# Reshaping a minibinder for a SiaC family protein

The target was a SiaC family regulatory phosphoprotein domain-containing protein from Bacteroidota, possibly just one domain of it.

Target sequence: MQTIELKATQSTPYVLLNNDGRLYLRGRSYMEDAEQFYHPILDWVSTFLQSVPAKASLTLEIEHFNSRSVRQLLRLLSLLDDYAHLHPGACTVVWEWVKGNEDQLTDGQMFQEMLPELRIQMRERENPSEEGQSMNSINGSAGRPEEEG

The 92-residue starting binder: SRPREVARRLLVFLFANFDFDYDALRRKLARLKQAKDPDELARILTQFASESPDGAPDPEEVYDLFKEILEGDDDADVDEFLARFKEKFLSQ

Computed backbone of the complex, before any changes:
Amino acid sequence: MQTIELKATQSTPYVLLNNDGRLYLRGRSYMEDAEQFYHPILDWVSTFLQSVPAKASLTLEIEHFNSRSVRQLLRLLSLLDDYAHLHPGACTVVWEWVKGNEDQLTDGQMFQEMLPELRIQMRERENPSEEGQSMNSINGSAGRPEEEG
Amino acid sequence: SRPREVARRLLVFLFANFDFDYDALRRKLARLKQAKDPDELARILTQFASESPDGAPDPEEVYDLFKEILEGDDDADVDEFLARFKEKFLSQ
Repeated sequence: MQTIELKATQSTPYVLLNNDGRLYLRGRSYMEDAEQFYHPILDWVSTFLQSVPAKASLTLEIEHFNSRSVRQLLRLLSLLDDYAHLHPGACTVVWEWVKGNEDQLTDGQMFQEMLPELRIQMRERENPSEEGQSMNSINGSAGRPEEEG
Repeated sequence: SRPREVARRLLVFLFANFDFDYDALRRKLARLKQAKDPDELARILTQFASESPDGAPDPEEVYDLFKEILEGDDDADVDEFLARFKEKFLSQ
């Protein structure tokens, strides 16, 4: 199946669905029709998991969303939760939050509470514009999940 | 505790399947963590249901489902109760 990459907009996240199982959503998710936006993403992930991959990883770095988007993210996480139940150790889910963004941290903790068996990992990221921090300005500063450290 | 876990799963189920507000869910989940007995858990659930949009289960339906699940002893029963409830409610 094909790797899918969607550019972020003001109301929709950057999406990367690697056919090697590294999945990534980053940005804002408060579009009007969340079901329409997420339907192809859910379809892709469901199909990918039917191939019984040895590993699947999802990294979420969502800084703003509405109730409709939260519902779709919960559906996405539930697909991984079901898969992890059948295949222990196969799934890794990470919620990334920017240092100082306490609302983003709290939202990740809410997903942990909603799906405790998925064991969502929390990961702090450095604020790119934080003073006194040396940014590792590695190539491709715009939403590429690999190689950034 | 099993009653708290069942209540949490029911809150999440309601949010996932009906058009409840996320901020309302956040408030109820926070209260649920501090609840000490099944009566308080039931109150949290019925209060959440009372904030429902059109087409969502009413507080009595949610209360009855909670009590019915708690009378069972197996986590597998929770999934079956939720699936049966969803099918009954959406088959209209």

The site was mostly helical, combining the target's nonpolar F65, V70, L74, M110 and M114 with polar neighbours such as S67, R71, R75, D107 and E113. All structures and binding outcomes here were computed, not measured. Each step applied swaps to the running best, and residues are the binder's unless assigned to the target.

## Step 1: R8→K + R26→K

R8, in helix 1, touched target P116 and hydrogen-bonded to the M114 backbone. R26, in helix 2, rested on target M110. With both swaps introduced, the predicted interaction strengthened, making this the running best. K8 formed a salt bridge with target E113, and K26 with target D107, so better charge pairing probably helped.

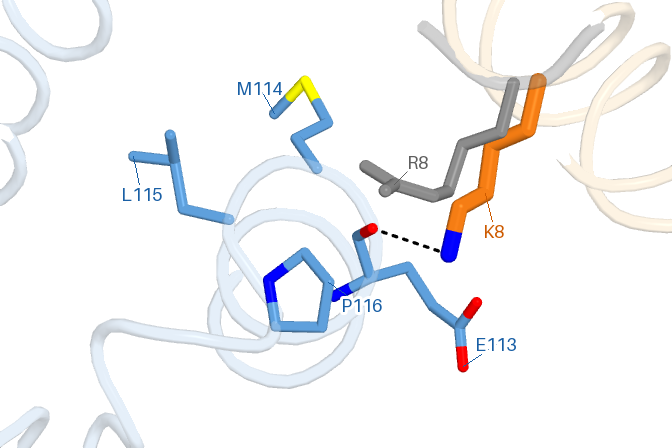
R8→K near target E113, M114 and P116, with the old side chain gray, the new one orange and target residues blue. Each close-up shows one of several predicted models, with close polar atoms joined by dashes; only those that persist from model to model count as bonds in the text.

## Step 2: L11→M + A16→E + Y22→F

In helix 1, L11 had no steady contact and A16 grazed the target. Y22, in helix 2, lay against target F65, S67, V70 and M110 and hydrogen-bonded to D107. The swaps greatly weakened predicted binding. E16 reached target L74, but F22 lost D107 and M110, one possible cause.

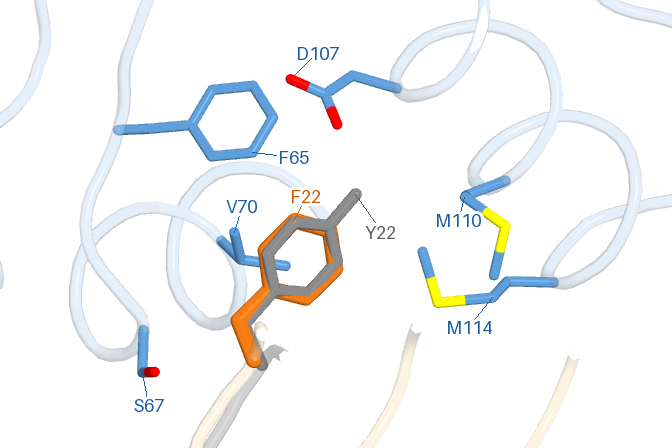
Y22→F near target F65, V70 and D107.

## Step 3: K8→R + F15→Y + A16→E

K8 paired with target E113, F15 in helix 1 lay on target V70 and R71, and A16 hardly made contact. The swaps left the modelled hold far looser. Y15 bonded to the target's S67 backbone and E16 reached R75 and S78, but the salt bridges from positions 8 and 26 disappeared, as did D21's bond to target S67. The new hydroxyl may have disturbed the fit.

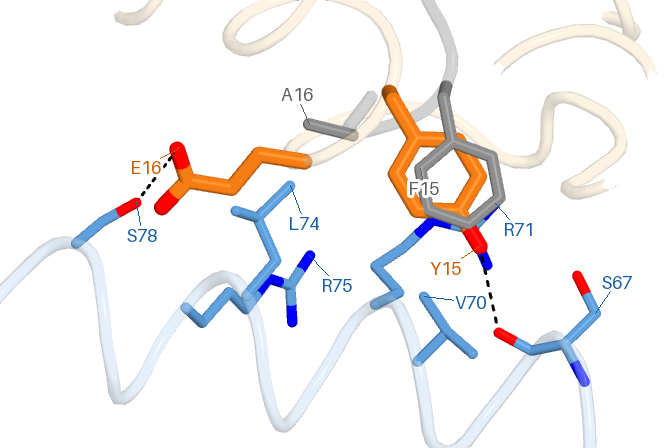
F15→Y + A16→E near target S67, R71 and R75.

## Step 4: F15→I + F20→A + L29→I

F15 and the loop residue F20 made backbone hydrogen bonds to target R71, while L29, in helix 2, touched target M110. This combination sharply weakened predicted binding. I29 added target M114, but I15 touched only L74 and A20 lost contact. Removing both rings plausibly reshaped the loop around target R71.

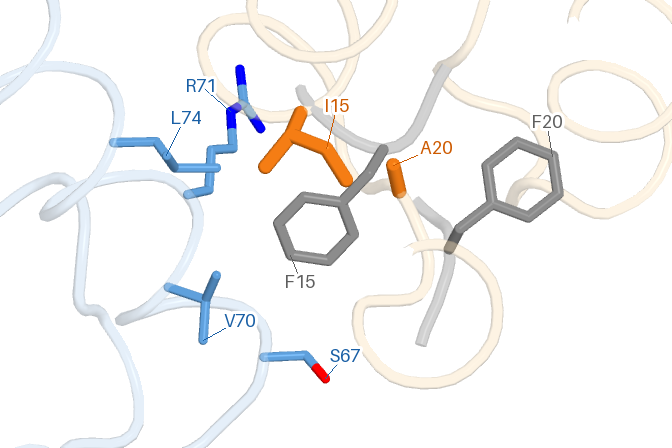
F15→I + F20→A near target V70, R71 and L74.

## Step 5: K8→R + A16→E + L29→F

K8 paired with target E113, A16 skimmed the surface and L29 touched target M110. Once these swaps were in, the computed interaction strengthened, giving a new running best. R8 returned to target P116, E16 settled against L74 and R75, and F29 spanned M110, E113 and M114. Broader packing probably outweighed the lost salt bridges. Step 3 shared two of these swaps, so the difference lay in keeping F15, adding F29, or both.

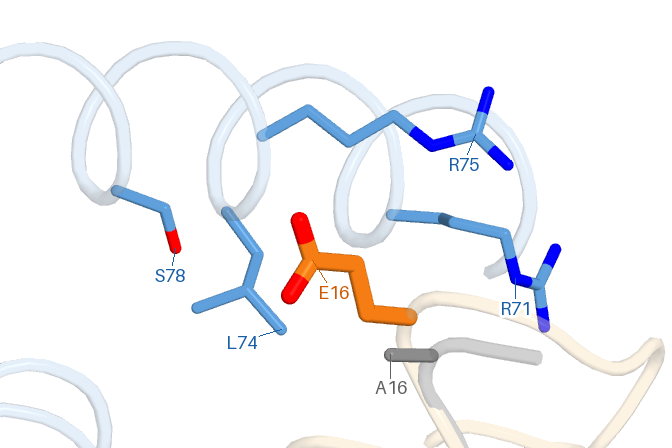
A16→E near target L74, R75 and S78.

## Step 6: Y22→F + L70→A + Q92→N

Y22 hydrogen-bonded to target D107, whereas L70 in helix 4 and the terminal Q92 had no steady contact. The swaps weakened predicted binding. F22 kept most of its packing but lost target D107. That could have mattered, as could shrinking L70 within the binder's fold.

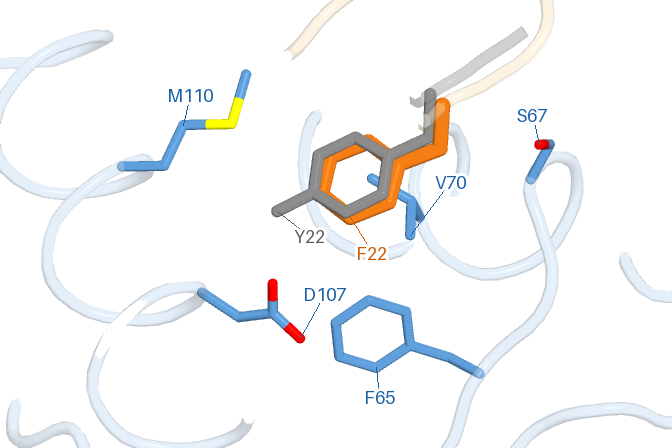
Y22→F near target S67, D107 and M110.

## Step 7: E16→M + D21→S

E16 lay on target L74 and R75, and D21, in the loop, hydrogen-bonded to target S67. The pair left the modelled hold about as it was, and the running best stood. M16 covered the same residues, while S21 only brushed target S67. Neither acid seemed essential.

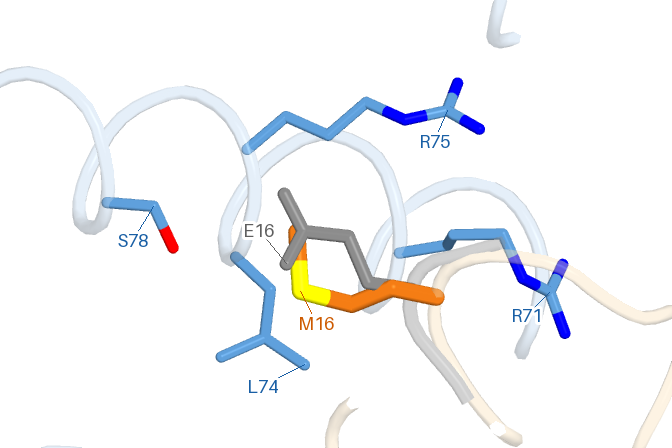
E16→M near target L74 and R75.

## Step 8: F15→E + E16→R

Together, F15 and E16 covered target V70, R71, L74 and R75. Swapping them greatly weakened predicted binding, and the model could not place the binder confidently. A charge on the nonpolar patch, or an arginine facing target R75, might have been responsible.

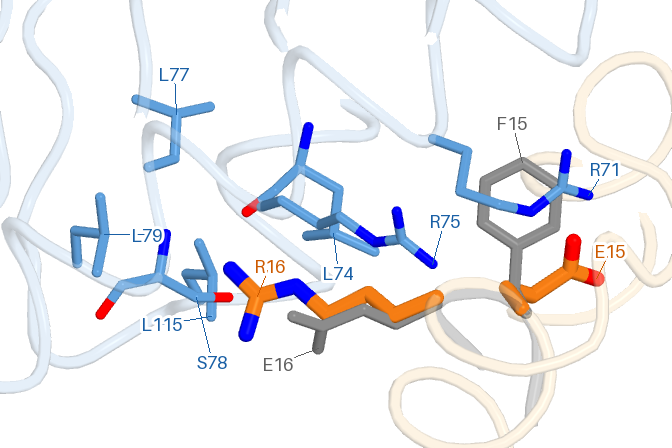
F15→E + E16→R laid onto the earlier design's pose, near target R71, L74 and R75.

## Step 9: N17→I + K26→R

N17, in helix 1, had no steady contact, and K26 rested on target M110. With these swaps, the predicted interaction weakened sharply. R26 traded that packing for a salt bridge to target D107, and helix 1 lost some packing too. I17 made no steady contact either, and the contacts did not explain so large a drop.

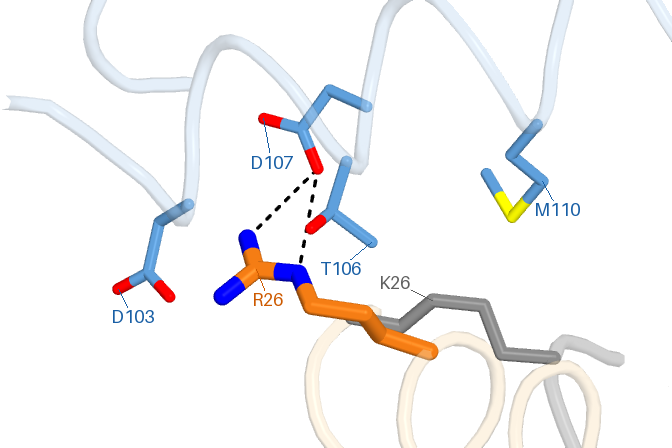
K26→R near target D107 and M110.

## Step 10: F15→H + K33→M

F15 lay across target V70, R71 and L74, while K33, in helix 2, formed a salt bridge with target E113. The swaps severely weakened computed binding, leaving no reliable pose. Histidine's smaller, polar ring may have suited the patch poorly, and methionine could not pair charges.

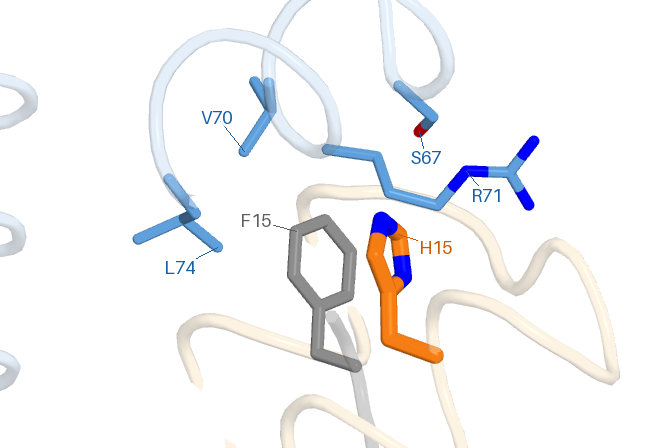
F15→H near target V70, R71 and L74.

## Step 11: V12→F + E16→A + D21→H

V12, in helix 1, touched target L74 and M114, E16 touched L74 and R75, and D21 bonded to S67. The swaps left the predicted hold far looser. F12 kept only target M114, while A16 and H21 scarcely reached the target. The bulky ring may have pushed helix 1 away.

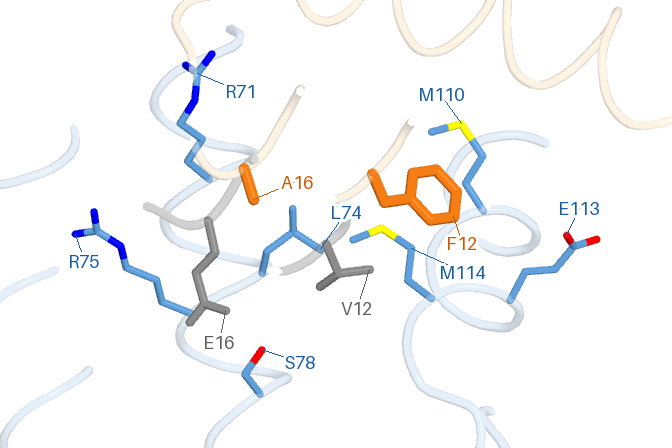
V12→F + E16→A near target L74, R75 and M114.

## Step 12: L25→F + F29→M

In helix 2, L25 touched target M110, and F29 covered M110, E113 and M114. The pair weakened predicted binding. F25 gained target M114 as M29 lost it, suggesting that a ring was more useful at position 29.

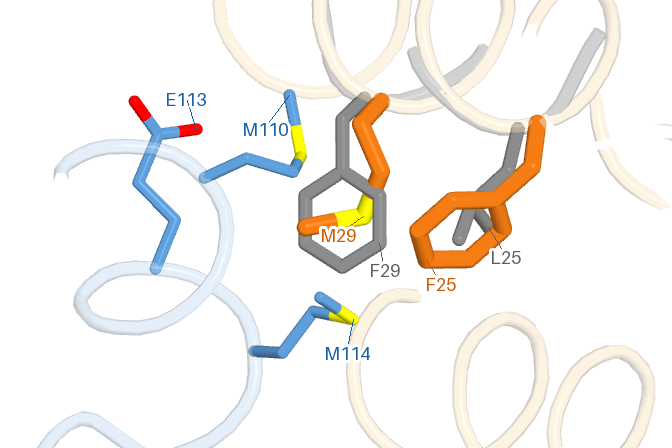
L25→F + F29→M near target M110, E113 and M114.

## Step 13: Y22→F + A24→V + F29→W

Y22 bonded to target D107 and F29 covered target M110, E113 and M114, while A24 in helix 2 had no steady contact. After the swaps, the modelled interaction persisted roughly unaltered, so the running best stayed. F22 lost its side-chain hydrogen bond but reached target F111, and W29 bonded to target E113. These gains may have compensated for the missing hydroxyl.

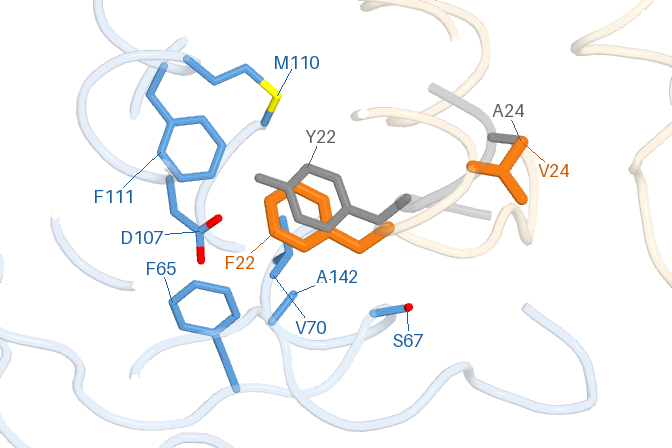
Y22→F + A24→V near target F65, D107 and F111.

## Step 14: E16→G + F29→P + K33→F

E16 lay on target L74 and R75, F29 covered M110 and M114, and K33 paired with E113. The swaps greatly weakened predicted binding, and no dependable pose emerged. Glycine and proline both tend to destabilize helices, so the binder's own shape may have suffered.

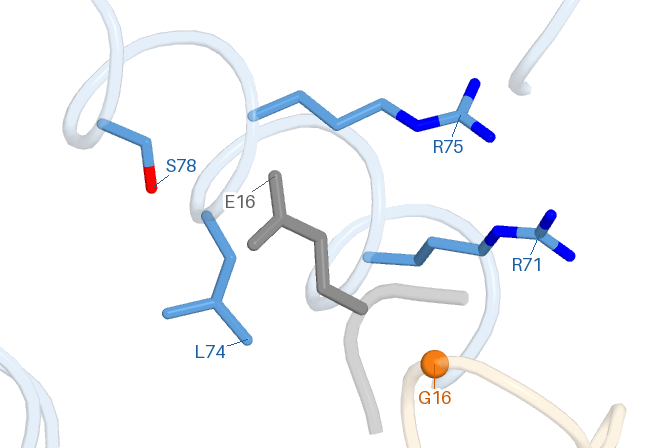
E16→G near target L74 and R75.

## Step 15: F15→W + F18→K + F20→D

F15 and the loop's F18 and F20 all bonded to target R71 through their backbones. Replacing them left the computed hold far looser and the binder's placement uncertain. Tryptophan may have been too large, or the charges may have disrupted packing that shaped the loop.

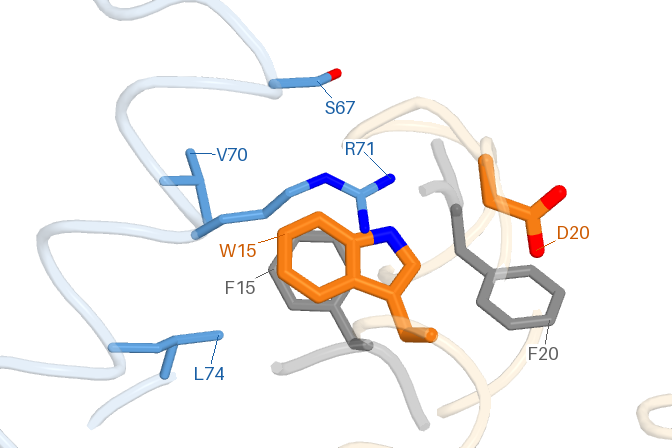
F15→W + F20→D near target S67, V70 and R71.

## Step 16: N17→L + F20→E

N17 had no steady contact, and F20's backbone bonded to target R71. This pair sharply weakened predicted binding. E20 only grazed the target, and F15 and E16 lost their backbone bonds to target R71 and R75. The original residues probably helped position this turn.

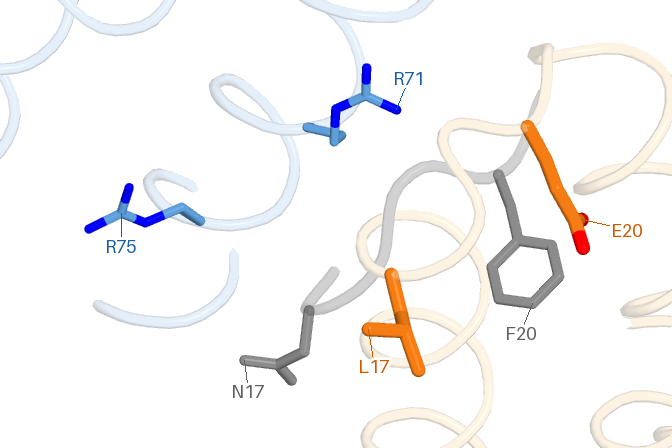
N17→L + F20→E near target R71 and R75.

## Step 17: Y22→K + I69→A

Y22 spanned target F65, S67, V70, D107 and M110, while I69, in helix 4, had no steady contact. With both swapped, the predicted interaction weakened. K22 gained a salt bridge to target D107 but lost M110, and V12 and F15 slipped off target L74. Charge pairing may not have replaced the ring, though I69→A could also have loosened the fold.

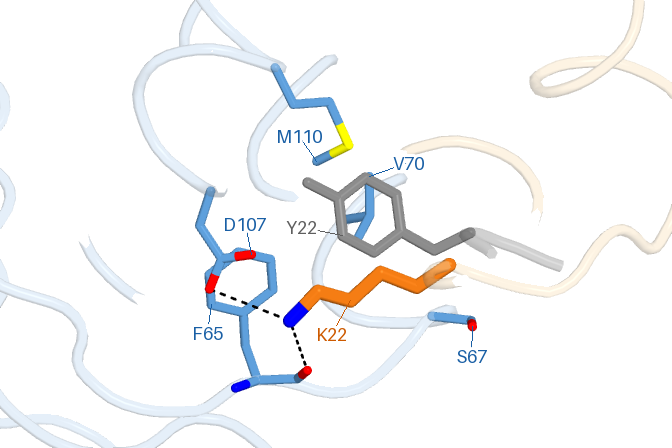
Y22→K near target F65, D107 and M110.

## What the predictions favor

The overall best came from step 5. It differed from the start by A16→E + R26→K + L29→F and had much stronger predicted binding, with a confidently modelled interface.

Final sequence: SRPREVARRLLVFLFENFDFDYDALKRKFARLKQAKDPDELARILTQFASESPDGAPDPEEVYDLFKEILEGDDDADVDEFLARFKEKFLSQ

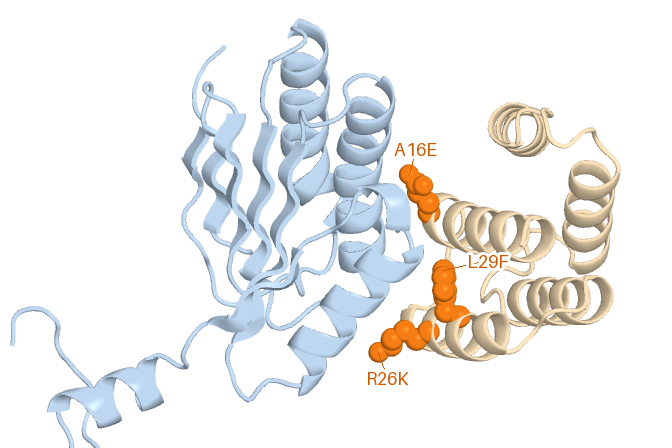
The final complex, with the target pale blue, the binder pale orange and side chains that differ from the start as orange spheres.

Since swaps always came in groups, each position's preference is an inference. The predictions favor phenylalanine at 15, over target V70, R71 and L74, and a large aromatic at 29, over target M110 and M114. They also favor a ring at 22, preferably tyrosine to bond with target D107.

Around these anchors, they favor a compact valine at 12, a long glutamate or methionine at 16, and lysines at 26 and 33 near the target's acids. They favor keeping N17, F18 and F20, which probably shape the turn that holds target R71. The things to avoid are replacing F15, adding charges at 18 or 20, putting helix breakers in the interface, and giving up nonpolar packing for a salt bridge.